Researcher: A tryptophan sits on an exposed strand of our target, PqqD (coenzyme PQQ synthesis protein D) from Actinomycetes.

The target sequence is MVTFAARVILTETEHGTVLLDERTGRYWITNDTATTVLRSFAEGGTVLDAASALCESNPGLDMNDAERDVTALLDQLRHGGLVLS

The starting nanobody is QVQLVESGGGLVQAGGSLTLSCVASGRTFGLNAMGWFRQAPGKEREFVAAIILNGGSTNYADSVKGRFTISRDDAKNTVYLQMNSLKPEETAVYYCAANLIFEVGNPGAGYDYWGQGTQVTVSS

A model of the two together, with the target as the first chain:
């Protein structure tokens, strides 16, 4: 289960999700694919749940590739201090 | 799997120009920005330029502003780096890179996908 730090604000836009760290003022922009993953995490999804959501949205996407992309995104969130685990 | 393949490197005289290309293939879904980095022998890899794929906003290292231009051809899944007025100290391996999220104000951070690099040699 992935948990966002309480100071992080997620705002979905027509082009992706913006993540704001209210403590530091740092912010990240994303796209529709990242939004799929972030929404799954916000709903209590696991890495596998988010990867499955990517595959459902992108026929032909291999599950191993999806898990790698989700893991890469999660690592970036961790490096930014945006998630608790 | 995303694959990034650079081309266009070579030997050029100081003051000259080169255009680098980076073709993204395999699955390119989910990429947010693409960029160029360079690494000279014995030095750390450094940020050169980036383009945010949605909207086309560009970011440059101070050392290349006004001389380098990054652009994209969406139809070809290709990003270009036009390098003008090249200096000998810009001799390096140039790497294409891509990411899933882009930190505003920190364009050199957070790249997860990398090409194998193309050598640029600027002779005096």

Modeller: That is target W28. The nanobody's CDR3 runs along its strand, while CDR1 reaches the neighbouring helices. Numbering is sequential along each chain, with no antibody scheme. All structures and binding effects here are computed, not measured. Each mutant is compared with the template, the best binder so far.

Researcher: G55, in CDR2, has no steady target contact. Would G55V strengthen the grip?

Modeller: Yes, predicted binding strengthens, and this becomes the template. Valine rests against target H15, probably adding a little buried surface.

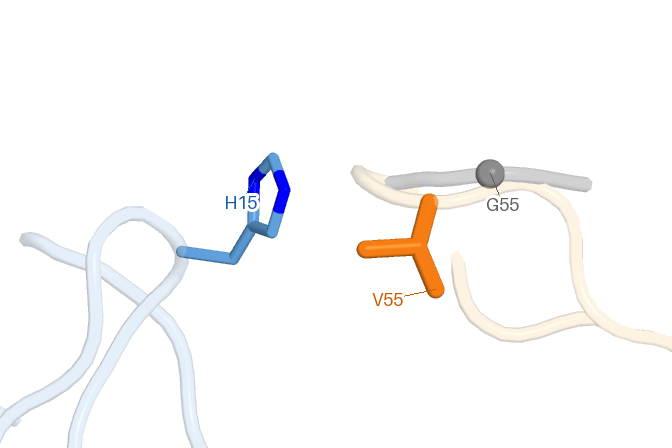
G55V beside target H15, with the old side chain gray, the new one orange and target residues blue. In every panel, a dashed line is a polar contact in that particular model; the discussion ignores those that don't recur across predictions.

Researcher: L31, in CDR1, makes a backbone hydrogen bond to target N31. E103, in CDR3, forms a salt bridge with target R26 and lies against W28. How would L31S/E103D compare?

Modeller: Predicted affinity is much lower, so the template stays. Both new residues keep those contacts, which leaves the drop largely unexplained, although binder R27 loses its salt bridge to target D69.

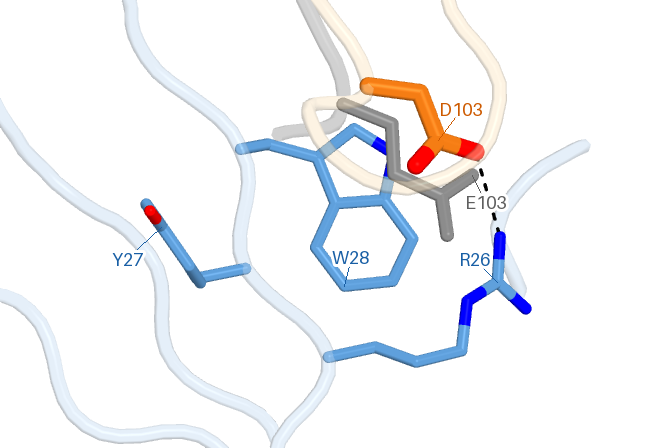
E103D with target R26, Y27 and W28.

Researcher: G30 also hydrogen-bonds to target N31 through its backbone, like L31. Does G30A/L31D retain less affinity?

Modeller: Yes, less is predicted. Both bonds disappear, and binder F29 loses its backbone bonds to target N31 and T33. CDR1 seems to sit less well, though either replacement could be responsible.

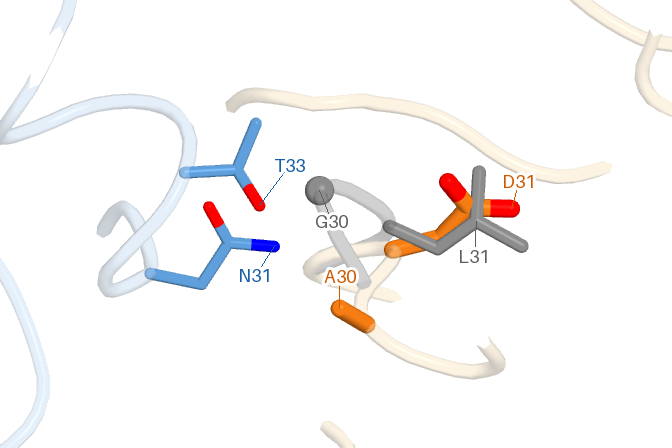
G30A/L31D near target N31 and T33, with the old binder laid onto the new pose.

Researcher: V55 touches target H15, while F102, in CDR3, lies against target I29 and pairs with its backbone. Does V55T/F102Y lose or gain affinity?

Modeller: It loses predicted affinity. Tyrosine keeps the I29 contacts, but threonine leaves H15, and binder N54 loses its bond there. A looser CDR2 or the added tyrosine hydroxyl could be the cost.

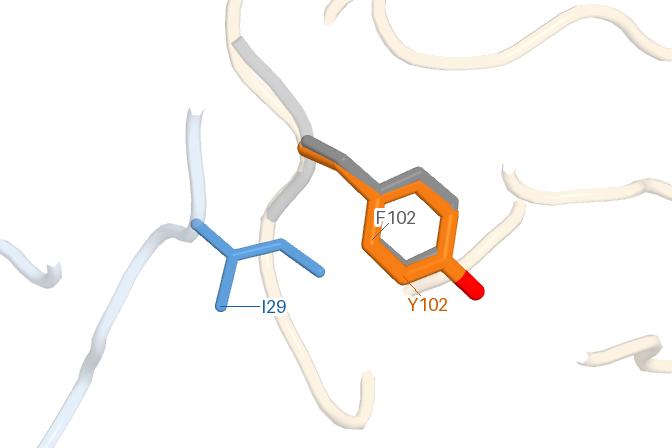
F102Y beside target I29.

Researcher: N32, in CDR1, hydrogen-bonds to the backbone of target I29 and touches T30. D112, in CDR3, hydrogen-bonds to target Q76. Would N32I/D112E strengthen binding?

Modeller: Yes, the modelled grip improves, and both enter the template. Isoleucine trades the hydrogen bond for packing along target I29, T30 and N31. The longer glutamate still touches Q76 and reaches target H79 with a hydrogen bond. Either could supply the gain.

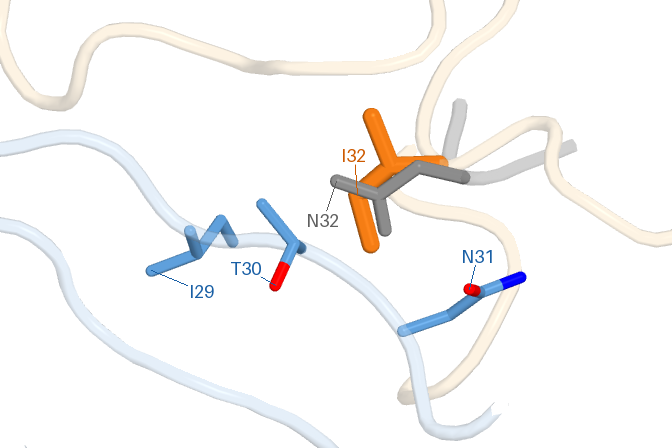
N32I with target I29, T30 and N31.

Researcher: N54, in CDR2, hydrogen-bonds to the backbone of target H15. Imagine only N54H differs from the template. How does affinity compare?

Modeller: It is predicted to be comparable, so N54 stays. Histidine leans on H15 instead, apparently an even exchange.

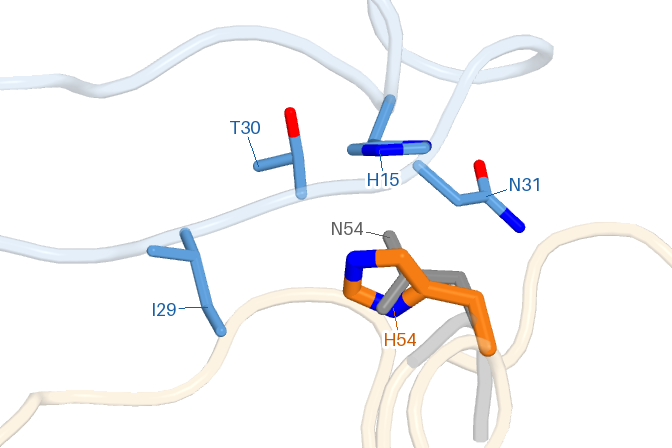
N54H with target H15, I29, T30 and N31.

Researcher: L31 has its backbone bond to target N31, and V55 its contact with target H15. Does L31I/V55D retain less affinity?

Modeller: No, about the same is predicted, and neither is kept. Isoleucine only grazes N31, and aspartate finds no steady partner. Neither original contact looks essential in this template.

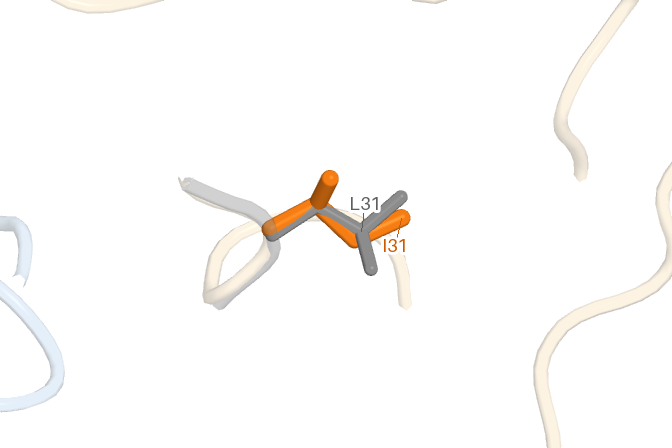
L31I, with no target residue close enough to be drawn.

Researcher: F102 covers target I29, and E103 pairs with target R26. Does F102H/E103K lose or gain?

Modeller: It loses a great deal of predicted affinity. Histidine keeps the backbone pairing but no longer covers I29. Lysine still touches R26 and W28, but puts positive charge beside the arginine. Lost hydrophobic contact and repulsion plausibly both contribute.

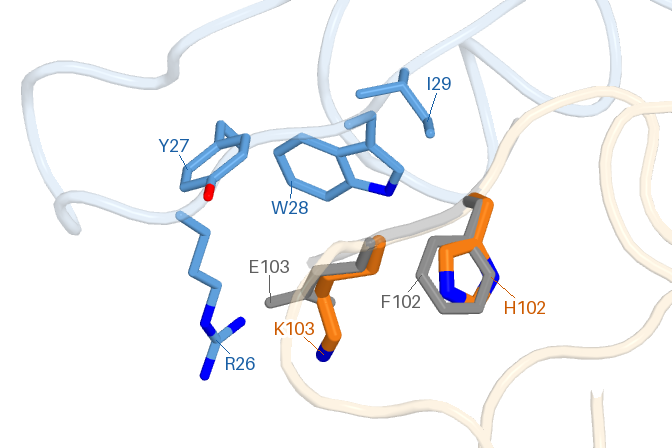
F102H/E103K with target R26, Y27, W28 and I29.

Researcher: I32 lies along target I29, T30 and N31, and F102 also touches I29. Would I32H/F102V strengthen the grip?

Modeller: No, the predicted grip is far weaker. Histidine touches the same residues, while valine keeps only the backbone pairing, perhaps being too short to cover I29. This mutant cannot separate their effects.

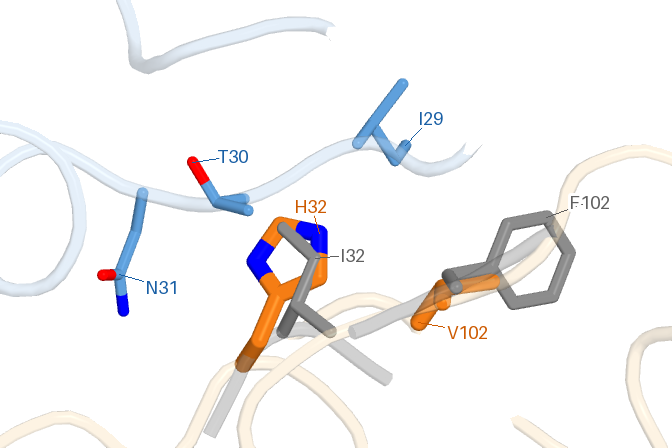
I32H/F102V with target I29, T30 and N31.

Researcher: Then imagine I32H alone, replacing that same packing along target I29 to N31. How would it compare?

Modeller: Predicted affinity is again much lower, so this replacement suffices for a large loss. Histidine hydrogen-bonds to the I29 backbone, as asparagine did, and touches I29 and T30, but binder F29 loses its backbone bonds. I infer that this spot suits a branched hydrophobic side chain better than a polar ring.

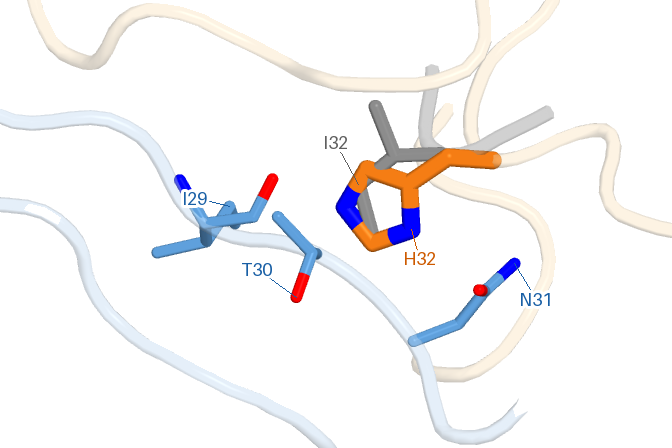
I32H with target I29, T30 and N31.

Researcher: L100, in CDR3, rests on target A72, L73 and Q76, with a backbone bond to Q76. Does L100R retain less affinity?

Modeller: No, predicted affinity holds level, and the template is unchanged. Arginine's long stem preserves those contacts, and its tip forms a salt bridge with target D69. That gain may be offset by the cost of shedding water, or by binder F29 losing its backbone bonds.

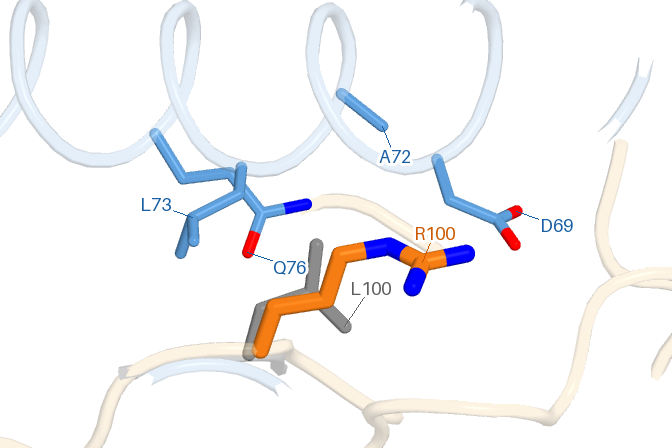
L100R with target D69, A72, L73 and Q76.

Researcher: G30 now only brushes target N31 and T33, and L100 sits on that same helical patch. Does G30L/L100Y lose or gain?

Modeller: It gains predicted affinity, and both join the template. Leucine reaches target T33, A34 and D69, probably filling space that glycine left empty. Tyrosine keeps the old contacts, and binder N99 gains a hydrogen bond to target Q76. The new packing is a tempting explanation, but neither replacement appears alone.

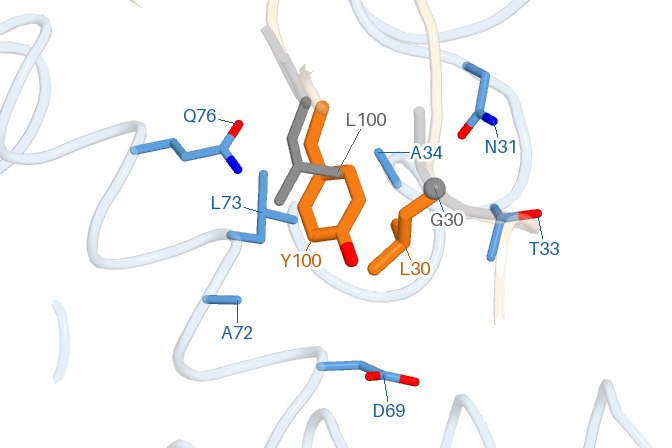
G30L/L100Y with target T33, A34, D69, A72, L73 and Q76.

Researcher: N54 bonds to the backbone of target H15, and Y113, in CDR3, just skims target A72 and Q76. Would N54I/Y113I strengthen binding?

Modeller: No, predicted binding stays roughly where it is, so neither is adopted. I54 touches target N31, binder V55 leaves H15, and I113 remains marginal. These look like small exchanges at the rim.

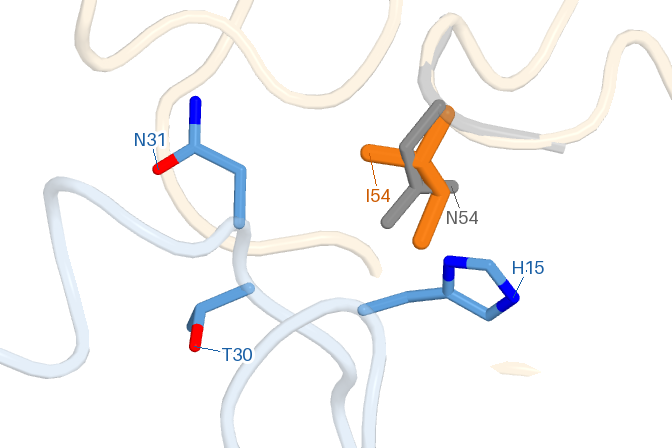
N54I with target H15, T30 and N31.

Researcher: Imagine just N54I, in place of that bond to target H15. How would affinity compare?

Modeller: It is comparable in the prediction, and the template stands. Isoleucine touches target H15 and N31, while binder V55 again loses H15. As with histidine, packing seems to substitute for the bond without improving on it.

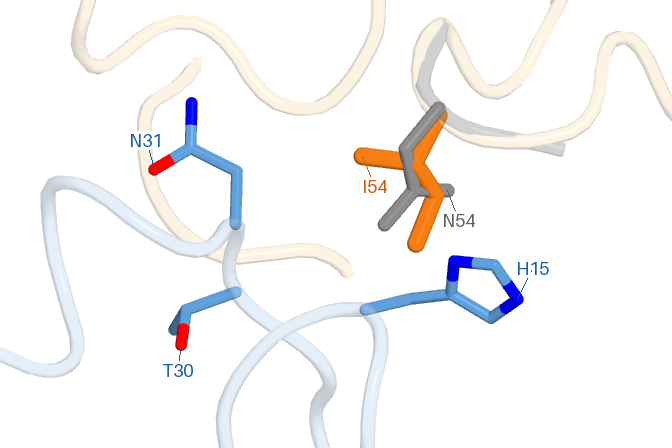
N54I alone, with target H15, T30 and N31.

Researcher: F29, in CDR1, nestles among target T33, N58, L61 and D69, with backbone bonds to N31 and T33. E103 bridges to target R26 and touches W28. Does F29Y/E103L retain less affinity?

Modeller: No, it is expected to retain about the same, and is not carried forward. Tyrosine keeps the ring's contacts and adds a hydrogen bond to D69. Leucine gives up the salt bridge but lies against R26 and W28. The bridge may be dispensable, unless tyrosine compensates.

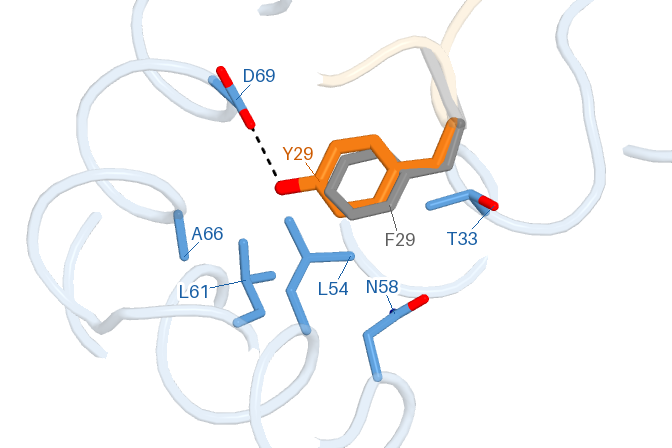
F29Y with target T33, N58, L61 and D69.

Researcher: With F29 in that same niche, and N99 in CDR3 hydrogen-bonded to target Q76, does F29Y/N99I lose or gain?

Modeller: Neither, by prediction, so the template stays. Tyrosine again bonds to target D69, while isoleucine hardly reaches Q76. The exchanges may cancel, or both bonds may be worth little because water competes for them.

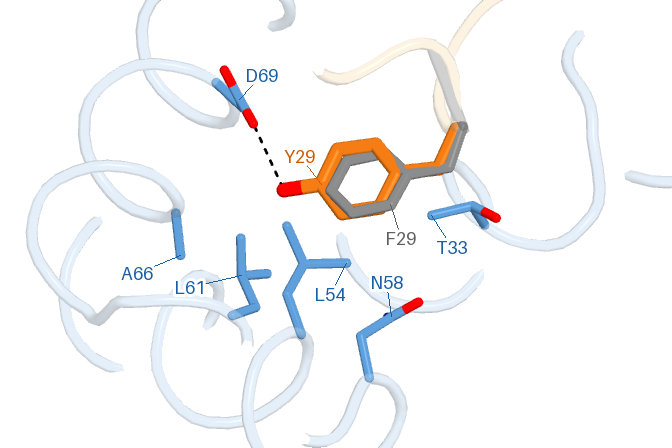
F29Y from the F29Y/N99I mutant, with target T33, N58, L61 and D69.

Researcher: Which design is best overall?

Modeller: The one carrying G30L/N32I/G55V/L100Y/D112E. Its predicted binding is far better than the starting nanobody's, and its interface is modelled with confidence.

Its sequence is QVQLVESGGGLVQAGGSLTLSCVASGRTFLLIAMGWFRQAPGKEREFVAAIILNVGSTNYADSVKGRFTISRDDAKNTVYLQMNSLKPEETAVYYCAANYIFEVGNPGAGYEYWGQGTQVTVSS

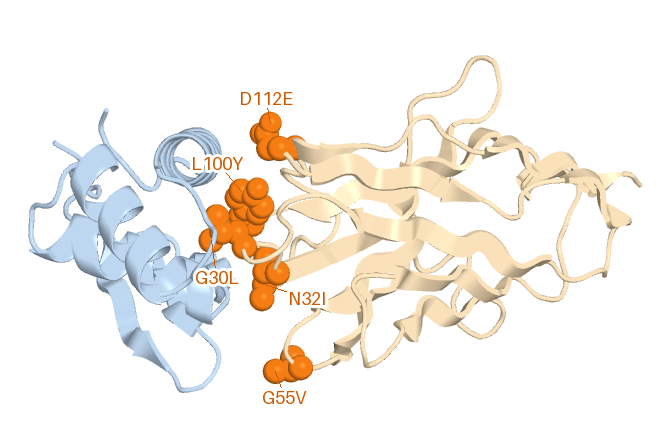
The whole final complex, with the target pale blue, the binder pale orange and side chains that differ from the start as orange spheres.

Researcher: What does this target want from a binder?

Modeller: The predictions favor backbone pairing along its exposed strand, surrounded by hydrophobic packing. Binder F102 and V104 pair with target I29 and Y27, while binder I101 lies against target W28, T30, Q76 and L77. The clearest side-chain preference is isoleucine over histidine at binder position 32. Phenylalanine looks safest at 102, although its replacements all come with a second change.

Against the target's helices, the predictions favor an aromatic ring at binder 29, and leucine at 30 together with tyrosine at 100. Binder R27 pairs with target D65 and D69, and glutamate at 112 reaches target H79. Near target H15, binder 54 is tolerant, and valine at 55 improves on glycine without appearing essential.

Beside target R26 and W28, glutamate or leucine at binder 103 seems acceptable. Lysine and aspartate there both belong to paired mutants with large predicted losses, so they are best avoided, as is the G30A/L31D combination. An extra salt bridge or hydrogen bond does not by itself promise better predicted binding.